# Tuning a nanobody against the lipid A acyltransferase PagP

The starting design was a nanobody modelled against the loops and neighbouring strands of PagP, a lipid A acyltransferase from Yersinia pseudotuberculosis.

Target sequence: DTPSVGVSKGQESLQPAAEGNLWQRLIRNVSLAWNSPHQELYIPVNTWHNRWTYDDEKIASYNERPWGVGYGKYRYDEDNNWHSVYAMAFMDSHNRVEPILGYGYQKMWIPGEREGWRFGAGFTASITARYEYHYIPLPLPLPLISIEYNRLSLQTTYIPGTYNNGNVLFTWIRWQF

Starting nanobody: QLQLVESGGGLVQPGGSLRLSCEASGFTDINDLTGWYRQAPGKQRELVAFIVMFDVTGYADSVKGRFTISRDNAKNTVYLQMNSLRPEDTAIYYCAKENLLFGPIHGPPKRYWGKGTPVTVSS

Predicted structure:
Amino acid sequence: DTPSVGVSKGQESLQPAAEGNLWQRLIRNVSLAWNSPHQELYIPVNTWHNRWTYDDEKIASYNERPWGVGYGKYRYDEDNNWHSVYAMAFMDSHNRVEPILGYGYQKMWIPGEREGWRFGAGFTASITARYEYHYIPLPLPLPLISIEYNRLSLQTTYIPGTYNNGNVLFTWIRWQF
Amino acid sequence: QLQLVESGGGLVQPGGSLRLSCEASGFTDINDLTGWYRQAPGKQRELVAFIVMFDVTGYADSVKGRFTISRDNAKNTVYLQMNSLRPEDTAIYYCAKENLLFGPIHGPPKRYWGKGTPVTVSS
Repeated sequence: DTPSVGVSKGQESLQPAAEGNLWQRLIRNVSLAWNSPHQELYIPVNTWHNRWTYDDEKIASYNERPWGVGYGKYRYDEDNNWHSVYAMAFMDSHNRVEPILGYGYQKMWIPGEREGWRFGAGFTASITARYEYHYIPLPLPLPLISIEYNRLSLQTTYIPGTYNNGNVLFTWIRWQF
Repeated sequence: QLQLVESGGGLVQPGGSLRLSCEASGFTDINDLTGWYRQAPGKQRELVAFIVMFDVTGYADSVKGRFTISRDNAKNTVYLQMNSLRPEDTAIYYCAKENLLFGPIHGPPKRYWGKGTPVTVSS
């Protein structure tokens, strides 16, 4: 058995159907991911601003290749769904580091072997903290989709917003090591 | 099309109360932060209070215990209840909205501002 993609041992498979409320299940899934031996690196690749909600001049003023790095612990549960607890940090054009901590979940479709192609959709429940808001944890729920092959994954989220503000696809690479 | 309209300012005696309102239109973000800022003459604009989803709030130290921010989603309105007002609270109060992830992804946050509502606290 070669769990190269972070397959969890099935201790939780003894739990009968969805016991506990939704909150208790979330806490359990976060704990299982936190205790996972499997790790992955997150590398931001691109931000794509929705051209239909931005002036062309405004888009030209943005950096669509953000600099940052992230680290996560992940598992694939007994139904092959992806779970992760992660931290990311971004450096903006003013040399500020902006942290994000989160939990990610995706339902996965795996048409062949686990080490082949994997496709996912789900969400992340994340928080950020910023100096101007007194470092109070600020909730940031976002959708997720991914295309994955072996140890490499391309994952994206959509950041909703208004005209010339937000409405961005933010994409990163995950490398499982 | 995006519009923030403040109201509720005025002249009040020290120790008095006012409730400011910020009515938003054209905004559809679920990850928005709405904040109240103030700017006294000759000073920089400063954050007074903010609210985000799940009613997570924060306050400047100078107003904690005296000001309360709240939200009525049915009216798309954010309120700032200001109690125990002091002369140093005299300022123009601005409502602002910001997308929480804009800064980490795009650099400095982009805020949309209202026109402001003046508050004067004096005898």

Residues are numbered sequentially along each chain, without an antibody numbering scheme. All structures and changes in binding described here were predicted, and none was measured.

The binder used all three complementarity-determining regions (CDRs). Its Leu33, Leu47 and Phe50 gathered around target Tyr133, while its CDR2 residues Val52, Met53, Phe54 and Val56 surrounded target Pro139. In CDR3, binder Glu98 formed a salt bridge with target Arg130 and a hydrogen bond with target Tyr133, and a largely nonpolar stretch reached the target's strands.

Each mutant was made from the best design so far, called the reference, and compared with it.

## Mutant 1

Leu33Gly + Phe102Asn + Gly107Asn probably lowered predicted affinity, and the reference was kept. Binder Leu33 had rested on target Tyr133, and binder Phe102 on target Tyr62, Asn165 and Gly166, whereas Gly107 had no steady partner. Removing two nonpolar side chains may have cost packing, but the mutant could not be placed reliably.

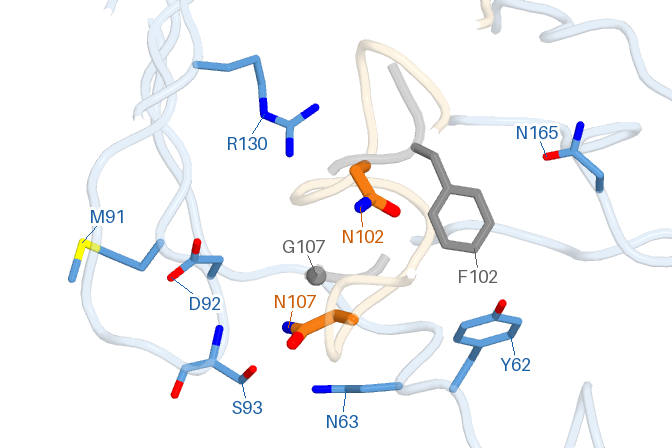
Binder Gly107Asn and Phe102Asn, with old side chains in gray and new ones in orange, are shown with target Tyr62, Ser93 and Asn165 in blue. In every panel, a dashed line is a polar contact in that particular model; a bond that most other predictions lack is treated as absent in the text.

## Mutant 2

Asp29Ser + Met53Arg + Arg111Leu left predicted affinity about the same and was not adopted. Binder Ser29 only grazed target Gly161, and Arg53 loosened the packing that methionine had made on target Pro139 and Pro141. Binder position 111 remained marginal. These contacts seemed to tolerate change.

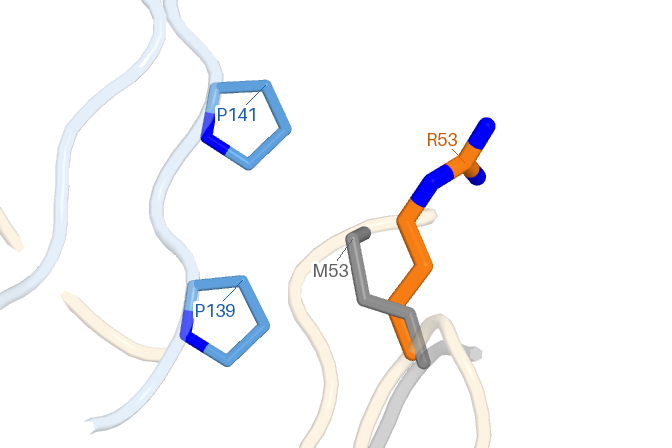
Binder Met53Arg is shown with target Pro139 and Pro141.

## Mutant 3

Val56Trp + His106Tyr was predicted to bind far worse and was dropped. Binder Val56 had touched target Pro139, while His106 in CDR3 had hydrogen-bonded to target His49 and lain against target Tyr62 and Val168. Either larger ring might have crowded its site, but no dependable pose emerged to show which.

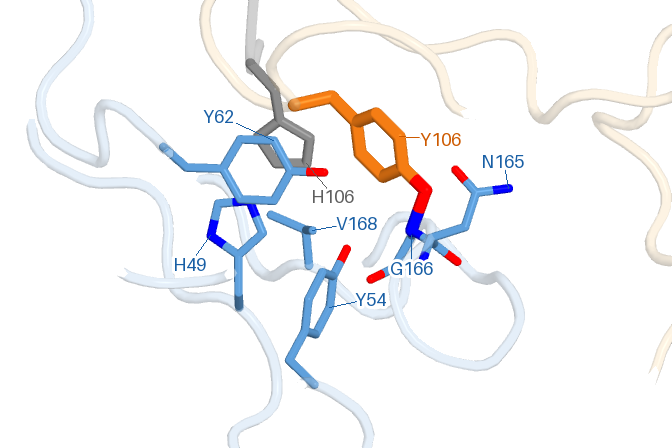
Binder His106Tyr is shown with target His49, Tyr62 and Val168.

## Mutant 4

With Asp29Gln + Leu33Asp + Glu98Val, predicted affinity was far lower, and the reference stood. The new pose was uncertain. Valine at binder position 98 could make neither the salt bridge to target Arg130 nor the hydrogen bond to target Tyr133, and Asp33 put a charge where leucine had covered that tyrosine. Either mutation could have undermined this patch.

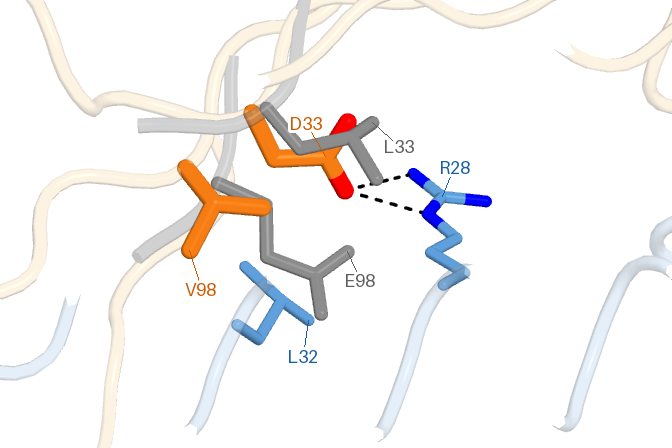
Binder Leu33Asp and Glu98Val are shown with target Arg28 and Leu32, the old binder being overlaid on the new pose.

## Mutant 5

Asp29Ser + Val52Tyr + Leu100Ile was predicted to bind far better and became the reference. In CDR1, Ser29 exchanged packing on target Gly161 for a hydrogen bond to the backbone of target Pro160. Binder Tyr52 kept valine's contacts with target Leu138 and Pro139 and added a hydrogen bond to the latter's backbone. Binder Ile100 retained the contacts with target Arg130, Leu138 and Leu140 and also reached target Tyr133.

Fuller coverage of this nonpolar surface plausibly helped, although no single mutation could be credited. Parts of CDR3 also resettled, bringing binder Phe102 onto target Phe170.

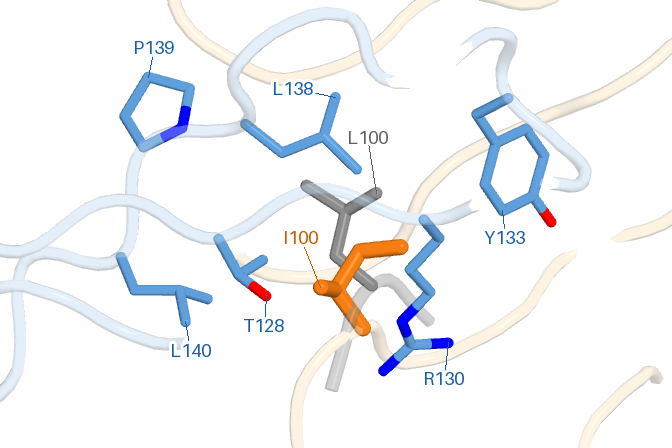
Binder Leu100Ile is shown with target Arg130, Tyr133, Leu138 and Leu140.

## Mutant 6

Phe102Ala + Ile105Val + Arg111Tyr was predicted to bind about as well as the new reference, which was retained. Binder positions 102 and 105 both left target Phe170 as the pose shifted, and Val105 settled among target His49, Tyr62, Asn63 and Ser93. Binder position 111 traded a salt bridge with target Glu132 for packing on target Lys58. The new contacts may have offset the losses.

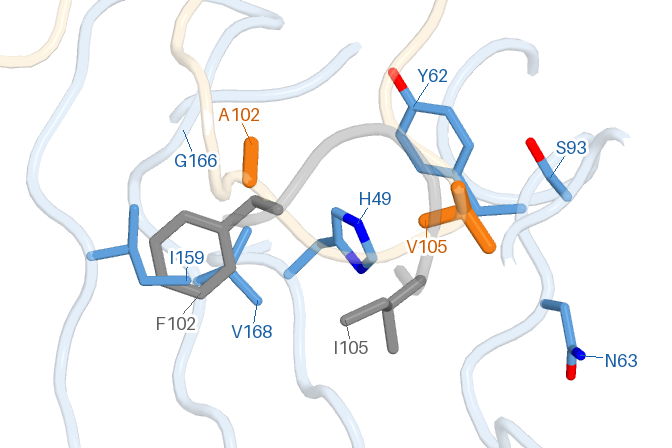
Binder Ile105Val and Phe102Ala are shown with target His49, Tyr62, Asn63 and Ser93.

## Mutant 7

Phe102Ala + Ile105Val + Pro108Glu made no clear difference to predicted affinity and was set aside. The pose moved again, placing binder Val105 against target Asp92 and Ser93. Binder Glu108 gave up proline's packing on target Tyr62 and used its backbone to hydrogen-bond to target Lys58. This part of CDR3 appeared to have several comparable arrangements.

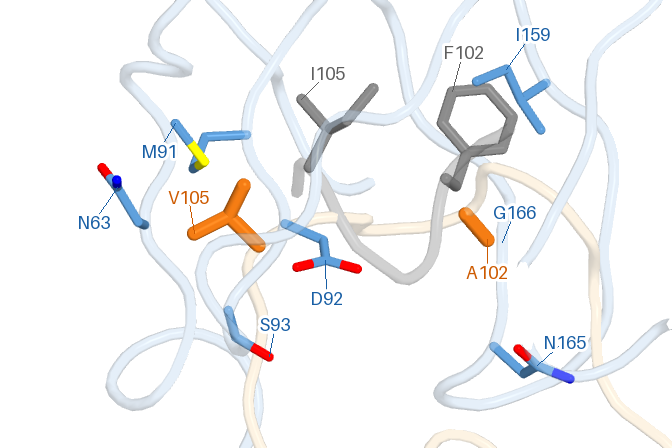
Binder Ile105Val and Phe102Ala are shown with target Asp92, Ser93 and Ile159.

## Mutant 8

Asp32Ser + Phe50Tyr + Pro104Arg was predicted to bind slightly worse and was not kept. Binder Asp32 had made little contact. Binder Tyr50 gained a hydrogen bond to the backbone of target Tyr133 but lost phenylalanine's packing on target Ile136 and Leu138. Binder Arg104 paired with target Asp92, Glu98 and Glu132, yet also approached the like charges of target Arg96 and Arg130. In the shifted pose, binder Glu98 lost its salt bridge, so the costs may have just outweighed the gains.

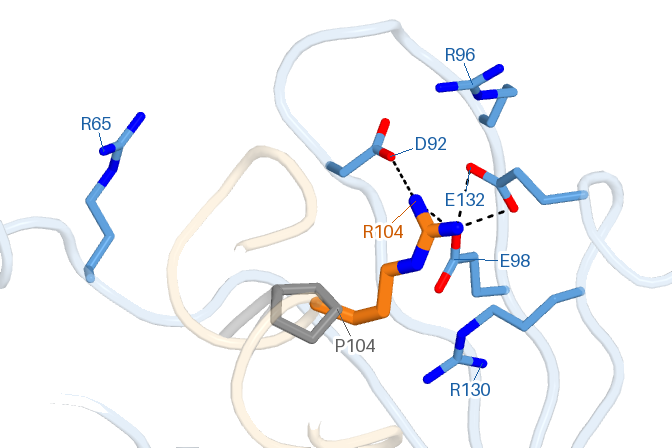
Binder Pro104Arg is shown with target Asp92, Arg96, Glu98, Arg130 and Glu132.

## Mutant 9

For Phe102Lys + Gly103Asp + Pro104Glu, predicted affinity was lower, and the reference stayed. Binder Lys102 left target Phe170 to hydrogen-bond with target Tyr54 and Tyr62, while Asp103 made little contact. Binder Glu104 paired with target Arg130 but lay near target Asp92, Glu98 and Glu132, and binder Glu98 again lost its bridge to that arginine. This mixed patch seemed to offer either charge both attraction and repulsion.

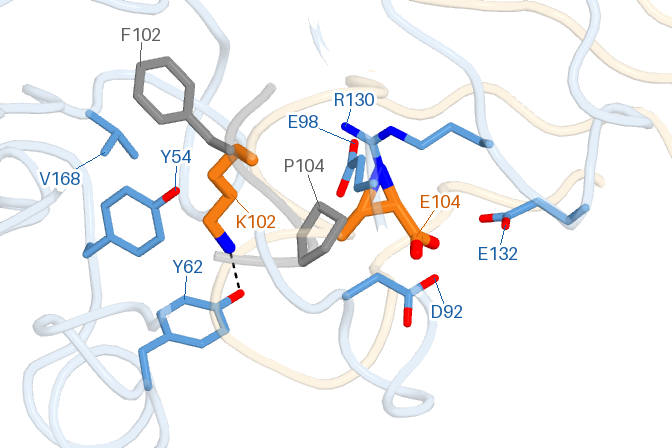
Binder Phe102Lys and Pro104Glu are shown with target Tyr54, Tyr62, Asp92, Glu98 and Arg130.

## Mutant 10

Gly26Thr + Phe50Tyr + Glu98Met gave a far lower predicted affinity and was discarded. The complex could not be modelled with confidence. Binder Gly26 had lacked a steady contact, and Phe50Tyr had accompanied only a slight decline in mutant 8. Suspicion therefore fell on Glu98Met, which removed the charge facing target Arg130, although its effect was not isolated.

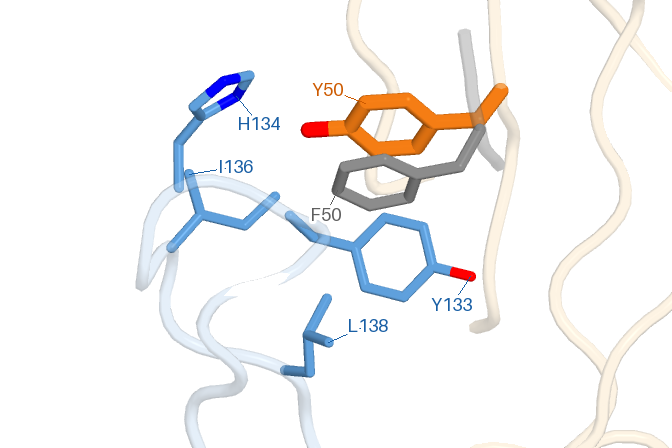
Binder Phe50Tyr is shown with target Tyr133, Ile136 and Leu138.

## Mutant 11

Phe27Gln + Phe50Gln + Pro108Tyr was predicted to bind far worse, leaving the reference in place. Binder Phe27 had lain on target Thr162, binder Pro108 on target Tyr62, and binder Phe50 across target Tyr133, Ile136 and Leu138. Polar glutamine was probably a poor match for that last, nonpolar patch, but without a reliable pose the cause remained open.

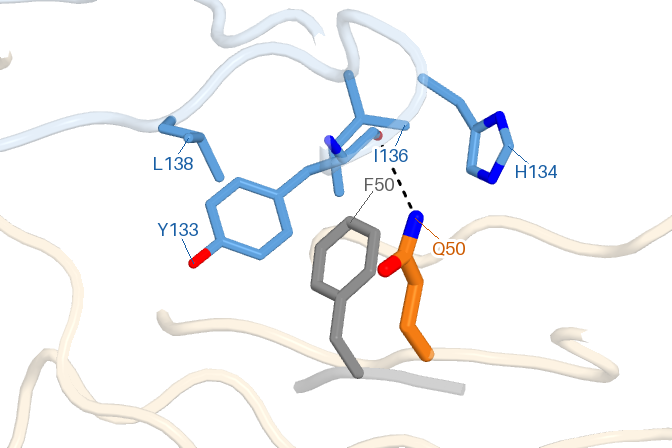
Binder Phe50Gln is shown with target Tyr133, Ile136 and Leu138.

## Mutant 12

Phe27Val + Gly103Asp + Gly107Trp left predicted binding essentially level and was not carried forward. The pose shifted, and both former glycine positions found partners: Asp103 met target Thr47 and Phe170, while Trp107 covered target Asp92, Ser93 and Glu98 and hydrogen-bonded to the serine. However, binder Val27 scarcely reached target Thr162, and binder Ile100 and Ile105 lost packing, perhaps cancelling the gains.

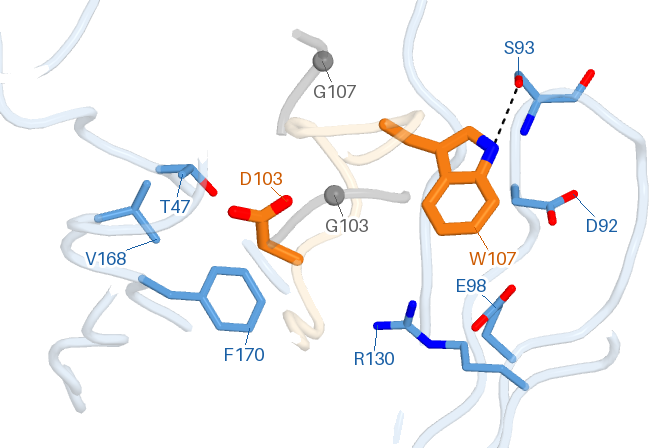
Binder Gly107Trp and Gly103Asp are shown with target Thr47, Asp92, Ser93 and Phe170.

## Mutant 13

Tyr52Met + Pro108Phe roughly matched the reference in predicted affinity and did not replace it. Binder Met52 still lay on target Leu138 and Pro139, though without tyrosine's hydrogen bond, and binder Phe108 took over proline's contact with target Tyr62. This suggested that packing mattered more than the hydrogen bond at position 52.

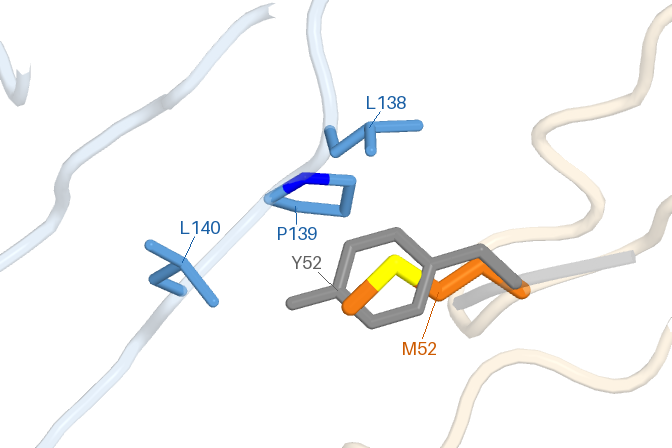
Binder Tyr52Met is shown with target Leu138, Pro139 and Leu140.

## Mutant 14

After Met53Trp + Ile100Leu + His106Arg, predicted affinity was much the same, and the reference held. Binder Trp53 kept methionine's contacts with target Pro139 and Pro141. Binder Leu100 touched target Thr128, Arg130 and Leu138 but not Tyr133 or Leu140. Binder Arg106 left target His49 for a salt bridge with target Glu98 and hydrogen bonds to the target backbone at Asn63 and Met91. Any benefit may have been spent as binder Phe54 and Val56 slipped off target Pro139.

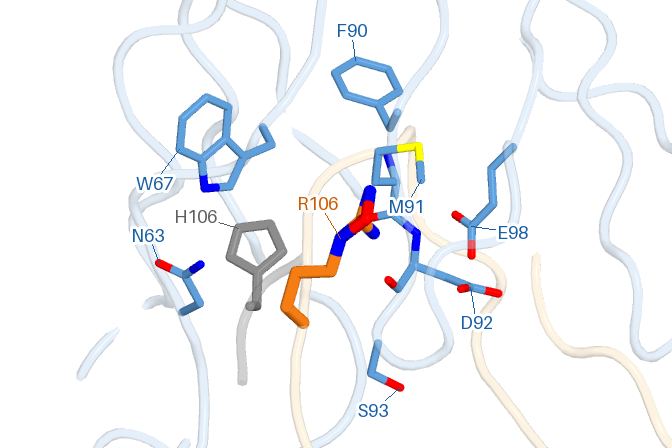
Binder His106Arg is shown with target Asn63, Met91 and Glu98, the old binder being overlaid on the new pose.

## Mutant 15

Met53Leu + Val56Ile + Pro108Gly was predicted to bind better, and all three mutations entered the reference. Binder Leu53 kept only Pro141 of the two target prolines, while Ile56 stayed on target Pro139. Binder Gly108 lost the packing on target Tyr62, but its neighbour Gly107 formed a backbone-to-backbone hydrogen bond with target Ser93. Replacing rigid proline may have freed the loop to make that bond, though the mutations were not separated.

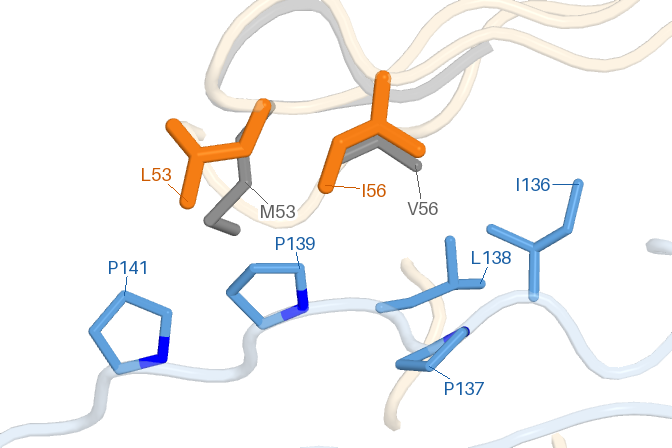
Binder Val56Ile and Met53Leu are shown with target Leu138, Pro139 and Pro141.

## Mutant 16

Leu33Val + Leu53Met + Arg111Tyr brought no appreciable change in predicted affinity and was not adopted. Binder Val33 still touched target Tyr133, suggesting that a smaller nonpolar side chain sufficed. Binder Met53 regained target Pro139. Binder Tyr111 lost arginine's hydrogen bond to target Tyr133 but also removed a positive charge near target Arg130, possibly an even exchange.

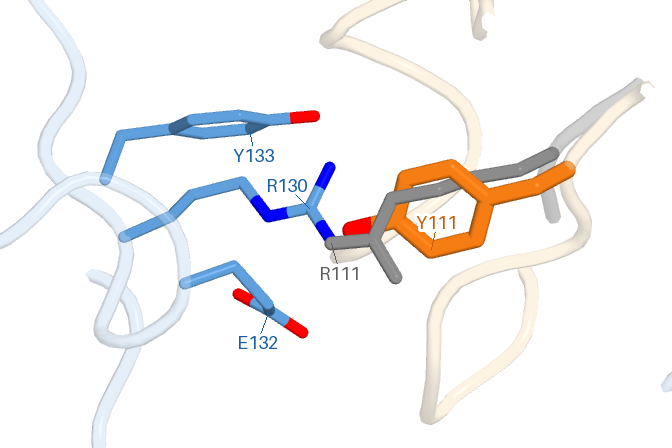
Binder Arg111Tyr is shown with target Arg130, Glu132 and Tyr133.

## Mutant 17

Leu53Met + Arg111Tyr was predicted to bind much like the reference, which remained. Binder Met53 again spanned target Pro139 and Pro141, and Tyr111 only brushed target Glu132 and Tyr133. Because this mutant differed from the previous one only at binder position 33, leucine and valine appeared interchangeable there.

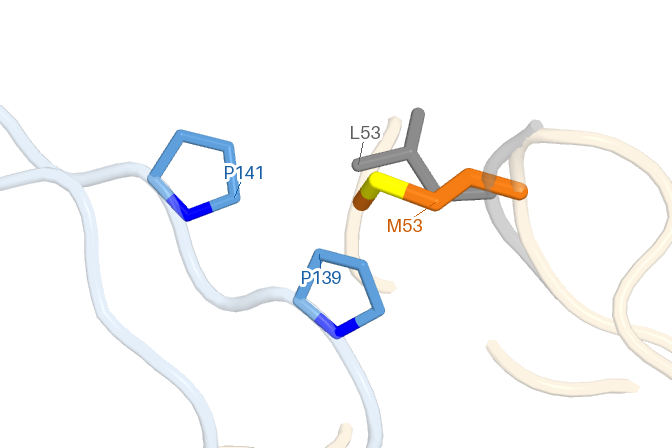
Binder Leu53Met is shown with target Pro139 and Pro141.

## Mutant 18

With Leu53Met + Ile56Val + Lys110Gln, predicted affinity was about unchanged, and the reference was kept. Binder Met53 recovered target Pro139, while Val56 loosened its hold on that proline and Gln110 largely lost lysine's contact with target Tyr62. Undoing both CDR2 mutations of mutant 15 at no evident cost hinted that Pro108Gly had mattered there, although Lys110Gln clouded the comparison.

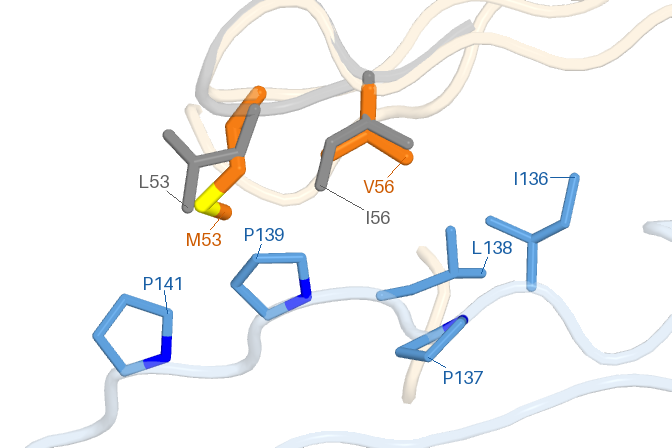
Binder Ile56Val and Leu53Met are shown with target Ile136, Pro139 and Pro141.

## Mutant 19

Tyr52Phe + Tyr59His had slightly higher predicted affinity and became the reference. Binder Phe52 lost the hydroxyl and its hydrogen bond but stayed on target Leu138 and Pro139. Binder His59, like the tyrosine before it, hardly touched target His134. As the pose shifted, binder Leu53 reached target Pro139 and binder Ser29 regained its bond to target Pro160, while some other packing was lost. The contacts did not clearly explain the small gain.

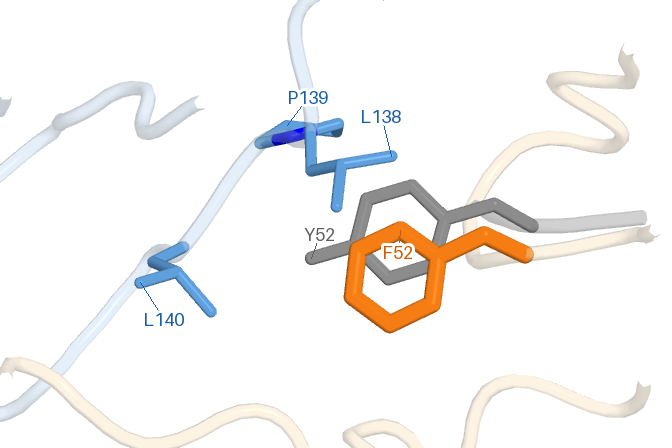
Binder Tyr52Phe is shown with target Leu138, Pro139 and Leu140.

## The final design and what PagP wants

Mutant 19 was the best design overall and was predicted to bind far better than the start, with a moderately confident interface. It carried Asp29Ser + Val52Phe + Met53Leu + Val56Ile + Tyr59His + Leu100Ile + Pro108Gly.

Final sequence: QLQLVESGGGLVQPGGSLRLSCEASGFTSINDLTGWYRQAPGKQRELVAFIFLFDITGHADSVKGRFTISRDNAKNTVYLQMNSLRPEDTAIYYCAKENILFGPIHGGPKRYWGKGTPVTVSS

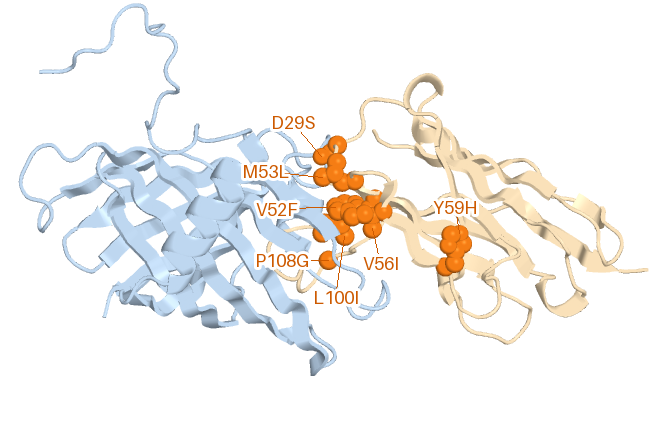
The final complex is shown with the target in pale blue, the binder in pale orange and side chains that differ from the start as orange spheres.

The predictions favored a charged anchor beside a nonpolar patch, although grouped mutations make most single-position lessons inferences. The anchor was binder Glu98, paired with target Arg130 and Tyr133. Around target Tyr133 and Leu138, the favored binder residues were Phe50 and an aliphatic side chain at position 33. Along the target stretch from Leu138 to Pro141, they were a large, mostly nonpolar residue at 52 and aliphatic residues at 56 and 100, while position 53 was permissive. Binder Ser29 and a flexible Gly108 accompanied predicted gains, and CDR3 tolerated several arrangements between positions 102 and 111.

The predictions argued against combinations that removed binder Glu98, put glycine or aspartate at 33, made position 50 more polar, placed a charge at 104, or joined Trp56 with Tyr106. New salt bridges and hydrogen bonds often brought no predicted benefit when existing contacts were lost along the way.